# Editing a nanobody against an acetolactate synthase small subunit domain

The target was an acetolactate synthase small subunit C-terminal domain-containing protein from Lachnospiraceae.

Target sequence: MEVIKLVDYTDTPIHMKEILFVKVNDCSDEDITELFRISNVFGVTIIDYDGTTVLLQCTQTENRNDDLIALLKRKFVNRIEIVRGGSVVIESVGISER

Starting nanobody, numbered sequentially along the chain: QVQLQESGGGSVQPGGSLTLSCAASGYTDNLYLMGWFRQAPGKENEGVAAINLRSGRTTYADSVKGRFTISRDNAKDTVYLRMNSLKPEDTAIYYCASQELIGGGYTSKHYWGQGTQVTVSS

Predicted starting complex, target first:
Amino acid sequence: MEVIKLVDYTDTPIHMKEILFVKVNDCSDEDITELFRISNVFGVTIIDYDGTTVLLQCTQTENRNDDLIALLKRKFVNRIEIVRGGSVVIESVGISER
Amino acid sequence: QVQLQESGGGSVQPGGSLTLSCAASGYTDNLYLMGWFRQAPGKENEGVAAINLRSGRTTYADSVKGRFTISRDNAKDTVYLRMNSLKPEDTAIYYCASQELIGGGYTSKHYWGQGTQVTVSS
């Protein structure tokens, strides 16, 4: 059995990011234009497109990705597919760096 | 490889108007979407308006509908944001962005301009 390091960052300044992919199916021209308008606010880009399906990538905190997912579920009911990579974490370098 | 340059920002009183321009240069053949985004101090980035360069479809944030209009010139290398009935809450740095849609398994790219300041105050 291999033990992976566990670290509790509760009281330590950290950077945390999660890779999120979202497909939005059956997009019209208006849907694609709206996706571009709303997705760039989350640091999200359209990375692939086949004429009707749009693939979005977002690398933000889990909370920001949750917000994006909630927005997309409201606007594109039953047309989205979601894949989340889980968060990665690293300790901040701090402001008193030498 | 695309460069975007915003212009037209400035200071106006509430109720005033401004028109922003975004000129795209470089290899622009695959640009499909362009839009305007804004960042005010202490607020989240907001997508203000976007236009599909192929079909001409436009979309707007609820906060600007009826006041702002996105448009493009006939050559499609420049887009505009006509801003009417400006309010203090419209004060922000406004950024132009564009998006390629290539398809066929190729990664589509996006581009950002440097921003232009709009200030609405008495």
């Amino acid at each position: 059995m291999e033990v992976i390091k566990l670290v509790d960052y509760t009281d330590t300044p950290i950077h945390m990011k999660e890779i999120l992919f979202v497909k939005v199916n059956d997009c019209s021209d208006e849907d694609i234009t709206e996706l571009f308008r709303i997705s760039n606010v989350f640091g999200v880009t359209i990375i692939d497109y086949d004429g009707t399906t749009v693939l979005l990538q977002c690398t933000q905190t889990e909370n920001r990705n949750d917000d994006l997912i909630a927005l997309l579920k409201r606007k594109f009911v039953n047309r989205i597919e979601i894949v989340r990579g889980g968060s990665v974490v690293i300790e901040s370098v701090g402001i008193s760096e030498r | 490889q695309v460069q975007l340059q915003e212009s037209g920002g400035g200071s106006v009183q509430p109720g005033g108007s401004l028109t922003l321009s975004c000129a795209a240069s470089g290899y622009t053949d695959n640009l499909y979407l362009m839009g305007w985004f804004r960042q005010a101090p202490g607020k989240e980035n907001e997508g203000v308006a976007a236009i599909n360069l192929r079909s001409g479809r436009t979309t707007y944030a609820d906060s600007v509908k009826g006041r702002f209009t996105i448009s493009r010139d006939n050559a499609k290398d420049t887009v505009y944001l006509r801003m009417n009935s400006l309010k203090p809450e419209d004060t922000a740095i406004y950024y132009c962005a564009s998006q390629e849609l290539i398809g066929g398994g190729y990664t589509s790219k996006h581009y950002w301009g440097q921003g232009t300041q709009v200030t609405v105050s008495s």

All structures and binding effects were predicted by computer, not measured.

Mutant 1. L33F+T59L was predicted to be strongly deleterious relative to the starting baseline. Binder L33, in CDR1, had rested against target I32, T33 and F36, while binder T59, in CDR2, had hydrogen-bonded to target E34. The mutant could not be placed reliably. Phenylalanine may have crowded the target helix, and leucine lacks threonine's hydrogen-bonding hydroxyl, so either edit could have been responsible.

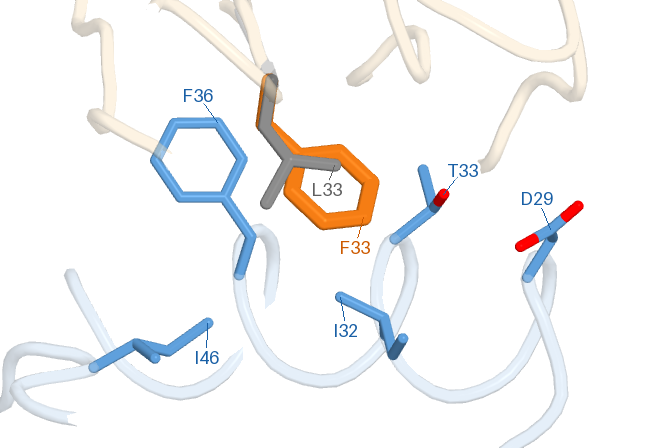
L33F overlaid on the baseline pose near target I32, T33 and F36, with the old side chain gray, the new one orange and target residues blue. The close-ups each come from a single predicted structure, whose polar contacts are dashed; a bond that most other predictions lack is treated as absent in the text.

Mutant 2. L31I+L33I was predicted to be neutral and was not kept. Binder position 31 made no lasting contact with either side chain, and binder I33 met target I32, T33 and F36 just as leucine had. This patch apparently accepted a differently branched aliphatic residue of the same size.

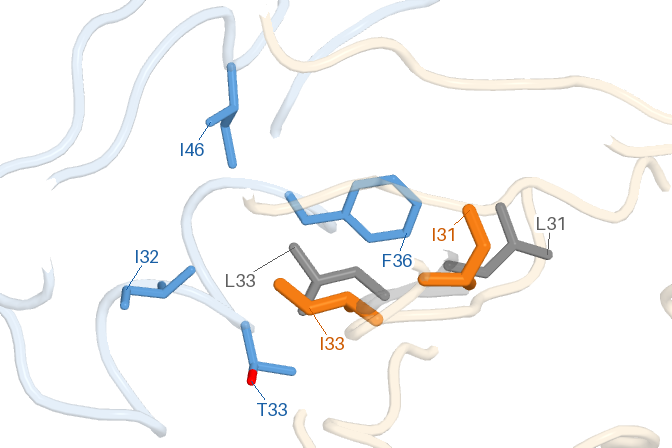
L31I+L33I with target I32, T33, F36 and I46.

Mutant 3. R57K+L101I was a much better predicted binder and became the baseline. In CDR2, R57 had only grazed the target, whereas K57 lay against target D29 and E30, acidic partners suited to its positive charge. In CDR3, I101 kept leucine's contact with target I46 but exchanged target Y49 for D48. Binder Q99 and H110 also gained contacts with target T45. Both loops may have fitted more closely, but their contributions could not be separated.

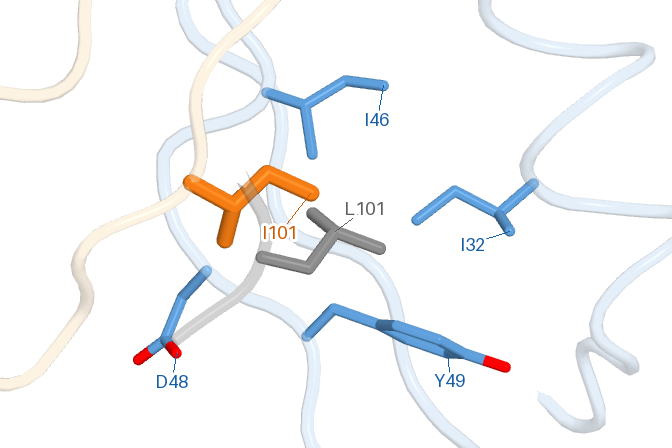
L101I with target I46, D48 and Y49.

Mutant 4. With Q99M+T107E, both in CDR3, predicted affinity was much lower. Binder M99 still touched target F36 and I46, but lost glutamine's contact with target T45 and its hydrogen bond to the I46 backbone. Binder I101 also parted from target I46 and D48. Position 107 had no stable contact before or after, so any harm from glutamate was probably indirect.

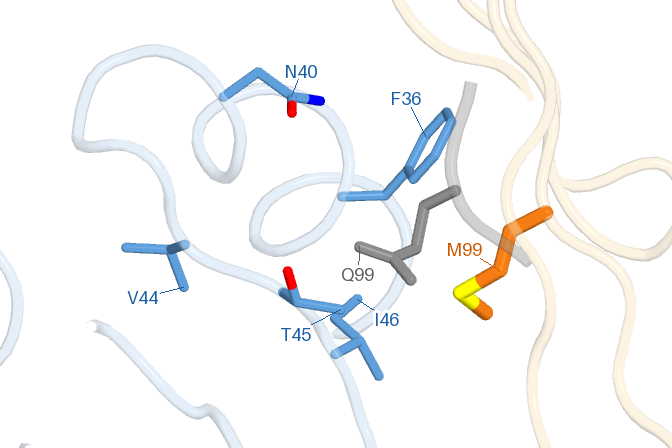
Q99M with target F36, T45 and I46.

Mutant 5. E100K+T107E was a much poorer predicted binder. In CDR3, position 100 lost a faint contact with target I46, and E107 only brushed target Q57. Binder Q99 left target T45, and binder I101 again lost target I46 and D48. The repeated loss suggested that T107E disturbed the loop, although it was never tested alone.

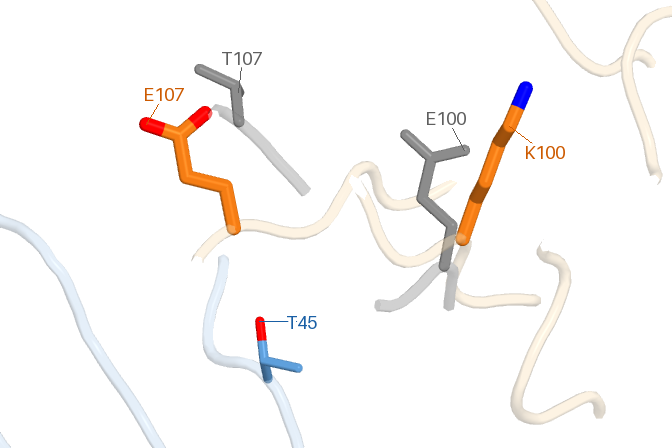
E100K+T107E near target T45, with the baseline overlaid on the mutant pose.

Mutant 6. Y32N+S108G was predicted to be strongly deleterious. Binder Y32, in CDR1, had leaned on target Y49, and binder S108, in CDR3, had lightly touched the target strand from T45 to I47. No dependable complex emerged. Removing the aromatic ring may have cost packing, while glycine may have loosened CDR3.

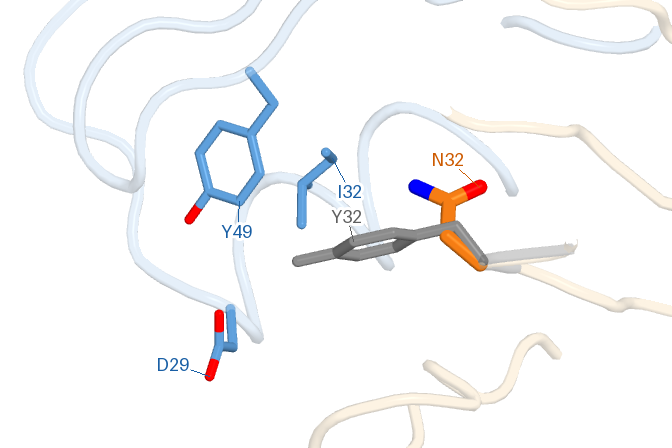
Y32N overlaid on the baseline pose near target D29, I32 and Y49.

Mutant 7. M34V+A97Y lowered predicted affinity sharply. Binder M34 in CDR1 and A97 at the base of CDR3 had both skimmed target F36, with A97 also near target N40. The mutant's position was uncertain, but tyrosine may have taken space needed by F36, or valine may have altered the nanobody's core.

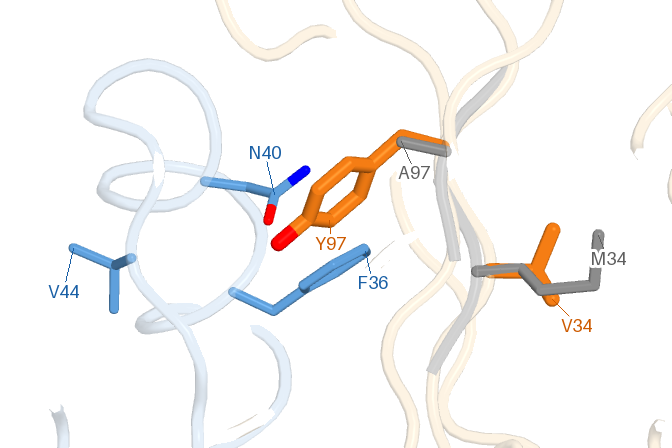
M34V+A97Y overlaid on the baseline pose near target F36, N40 and V44.

Mutant 8. G35I+G104N gave a far poorer predicted binder. Binder G35 in CDR1 had just reached target F36, and binder G104 in CDR3 had just reached target D48. The new contacts could not be established. Glycine leaves room and permits unusual backbone angles, and either property may have mattered despite such slight contact.

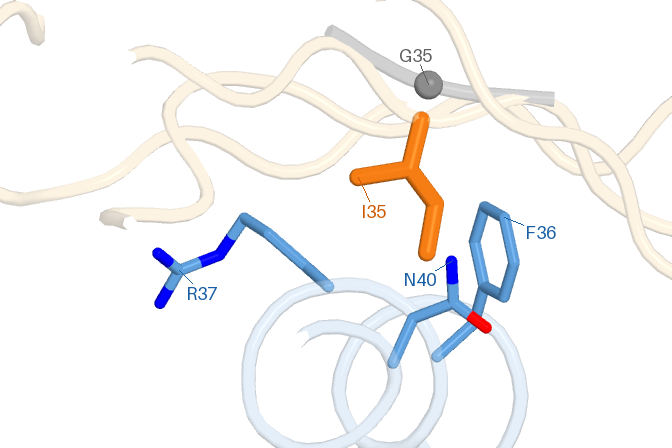
G35I overlaid on the baseline pose near target F36, R37 and N40.

Mutant 9. For N52H+Q99L, predicted affinity was far lower. Binder N52, in CDR2, had sat loosely beside target D29, I32 and T33, while binder Q99 had bridged target F36 on the helix and T45 and I46 on the strand. No trustworthy arrangement was found. Leucine cannot make glutamine's side-chain hydrogen bond, and histidine may have been too bulky, but neither explanation was isolated.

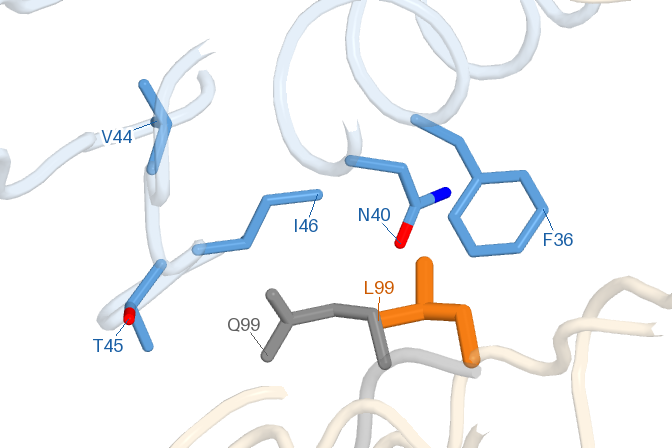
Q99L with target F36, T45 and I46.

Mutant 10. L33M+S98D was predicted to be highly deleterious. Binder L33 had covered target I32, T33 and F36, and binder S98, in CDR3, had lain at the edge of F36. The binding geometry became uncertain. Flexible methionine may have fitted less snugly, or aspartate may have put a charge in a sheltered position.

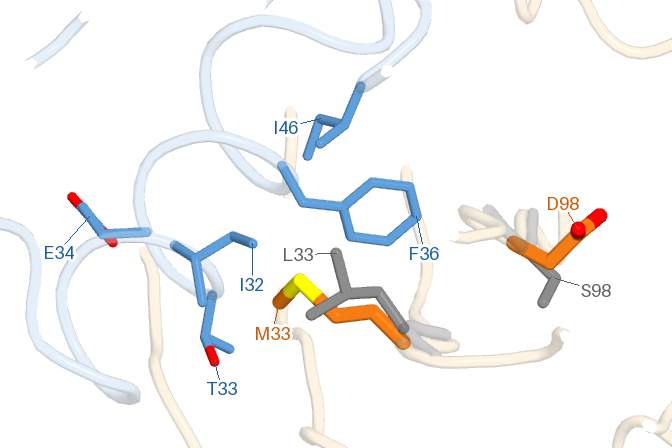
L33M+S98D overlaid on the baseline pose near target I32, T33 and F36.

Mutant 11. L33F+Q99D was a much poorer predicted binder. Both original binder residues had pressed against target F36, and their replacements could not be located with confidence. Phenylalanine may again have been too large, while aspartate would plausibly be costly to bury beside nonpolar target F36 and I46.

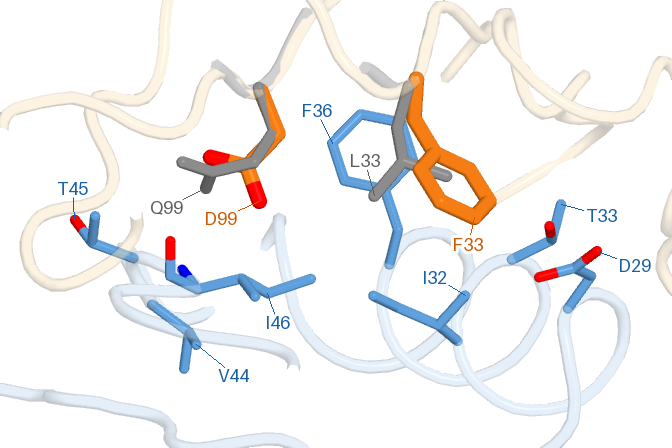
L33F+Q99D overlaid on the baseline pose near target I32, F36 and I46.

Mutant 12. N52S+G103K was predicted to be deleterious. Binder S52 formed a hydrogen bond to target D29, which asparagine had only grazed, and binder Y32 and S55 bonded to it too. In CDR3, however, K103 lost glycine's light contact with target I47 and D48. Binder K57, Q99 and I101 also lost target D29, T45 and D48, respectively. The added hydrogen bonds apparently did not repay the lost packing.

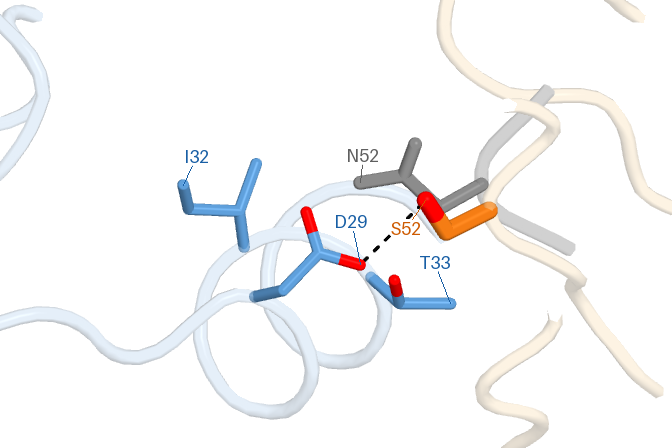
N52S with target D29, I32 and T33.

Mutant 13. S55R+T59P, both in CDR2, made predicted affinity much lower. The nanobody shifted: its position 55 moved from target D29 to a hydrogen bond with the target Y49 backbone. Binder P59 met target D29, I32 and T33 without threonine's bond to E34, and binder L33 slid off target I32 and T33 onto I46. The new contacts seemed to come at the expense of the original fit on the helix.

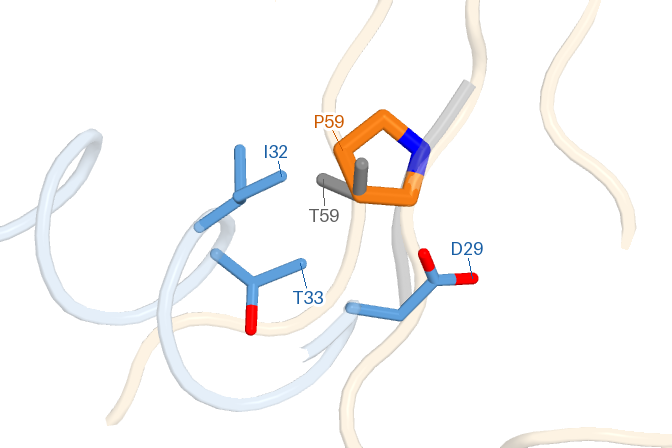
T59P near target D29, I32 and T33, with the baseline overlaid on the mutant pose.

Mutant 14. L33E+S98N was predicted to be strongly deleterious. No reliable structure showed what replaced binder L33's packing or binder S98's marginal contact with target F36. Glutamate probably suited nonpolar target I32 and F36 poorly, though an effect of the larger residue at binder position 98 could not be excluded.

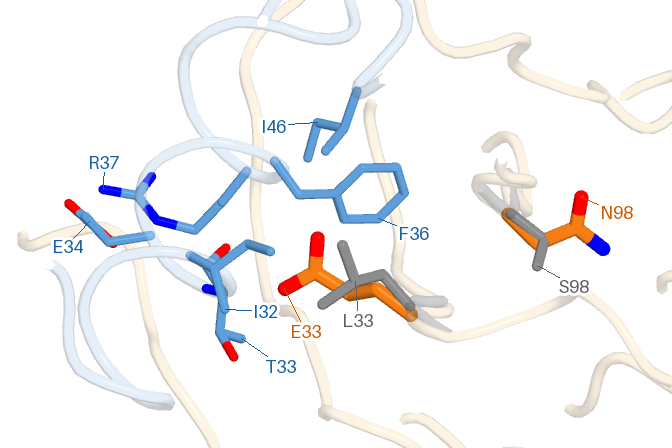
L33E+S98N overlaid on the baseline pose near target I32, T33 and F36.

Mutant 15. K57Y+H110R left predicted affinity essentially unchanged, and the baseline stayed. Binder Y57 kept target E30 and traded target D29 for T33. In CDR3, R110 replaced histidine's hydrogen bonds to target T45 and the V44 backbone with one to target S39, and reached target F36. Binder N45 gained a hydrogen bond to target N40, while binder E44 lost its salt bridge to target R64. Gains and losses appeared to cancel.

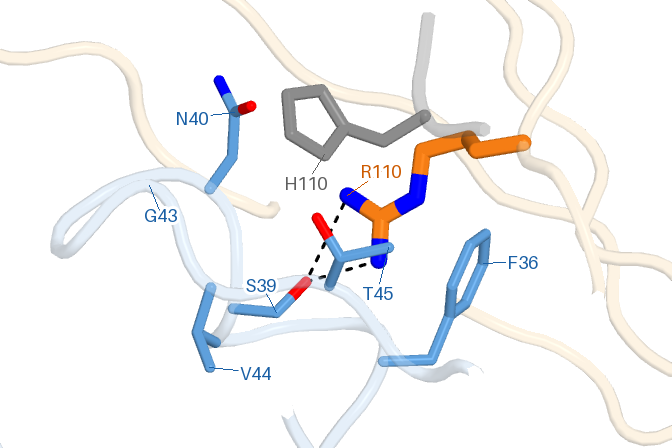
H110R with target F36, S39, V44 and T45.

Mutant 16. L33I+Q99M was predicted to be beneficial and became the baseline. Binder I33 retained target I32, T33 and F36. Binder M99 kept target F36 and I46, nonpolar partners suited to methionine, while giving up target T45 and the bond to the I46 backbone. Binder Y32 and N52 gained hydrogen bonds to target Y49 and T33, respectively, although binder A50, I101 and H110 lost some contact. Neither edit could be credited alone, but the result strengthened the suspicion that T107E had harmed mutant 4.

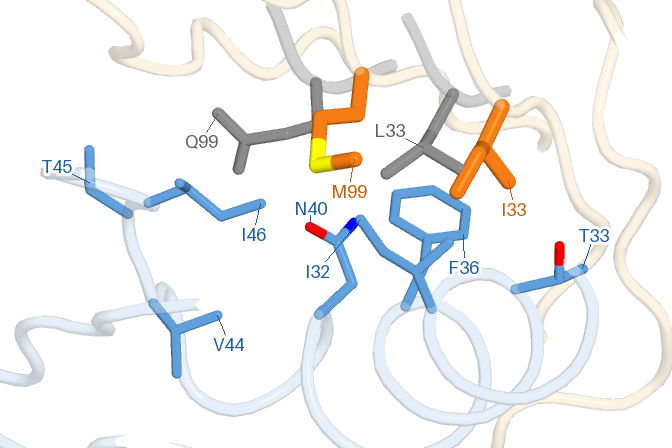
L33I+Q99M with target I32, T33, F36 and I46.

The best design carried L33I+R57K+Q99M+L101I and was a far better predicted binder than the start, with a confidently modelled interface.

Final sequence: QVQLQESGGGSVQPGGSLTLSCAASGYTDNLYIMGWFRQAPGKENEGVAAINLRSGKTTYADSVKGRFTISRDNAKDTVYLRMNSLKPEDTAIYYCASMEIIGGGYTSKHYWGQGTQVTVSS

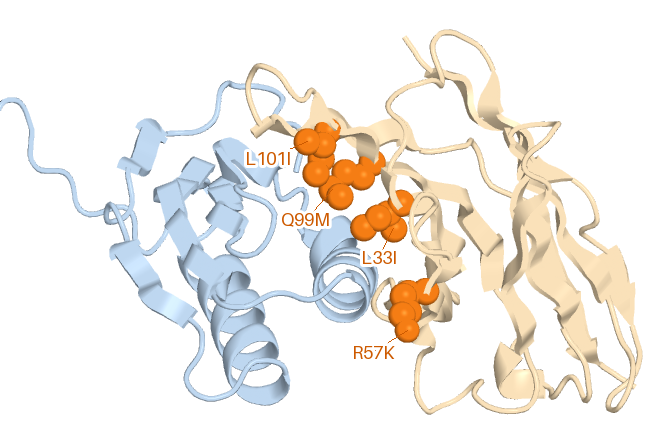
The final complex, with the target pale blue, the binder pale orange and side chains that differ from the start as orange spheres.

Overall, the predictions favored a binder that covered both the target helix around F36 and the target strand from I46 to Y49. On the helix, this meant isoleucine or leucine at binder position 33, with the aromatic framework residues F37 and W112 against target N40 and V41. Binder N52 and T59 supplied hydrogen bonds to target T33 and E34, and either lysine or tyrosine at binder position 57 met target E30. Toward the strand, the favored binder had tyrosine at 32, methionine at 99 (together with I33) and isoleucine at 101 (together with K57), while its Y106 and S108 paired backbones with target D48 and I46.

The predictions disfavored mutants with phenylalanine, methionine or glutamate at binder position 33, leucine or aspartate at 99, or glutamate at 107. They also argued against replacing binder Y32 or T59, or enlarging the small binder residues G35, A97, S98, G103 and G104. Because every edit came with a partner, each of these preferences remained an inference from pairs.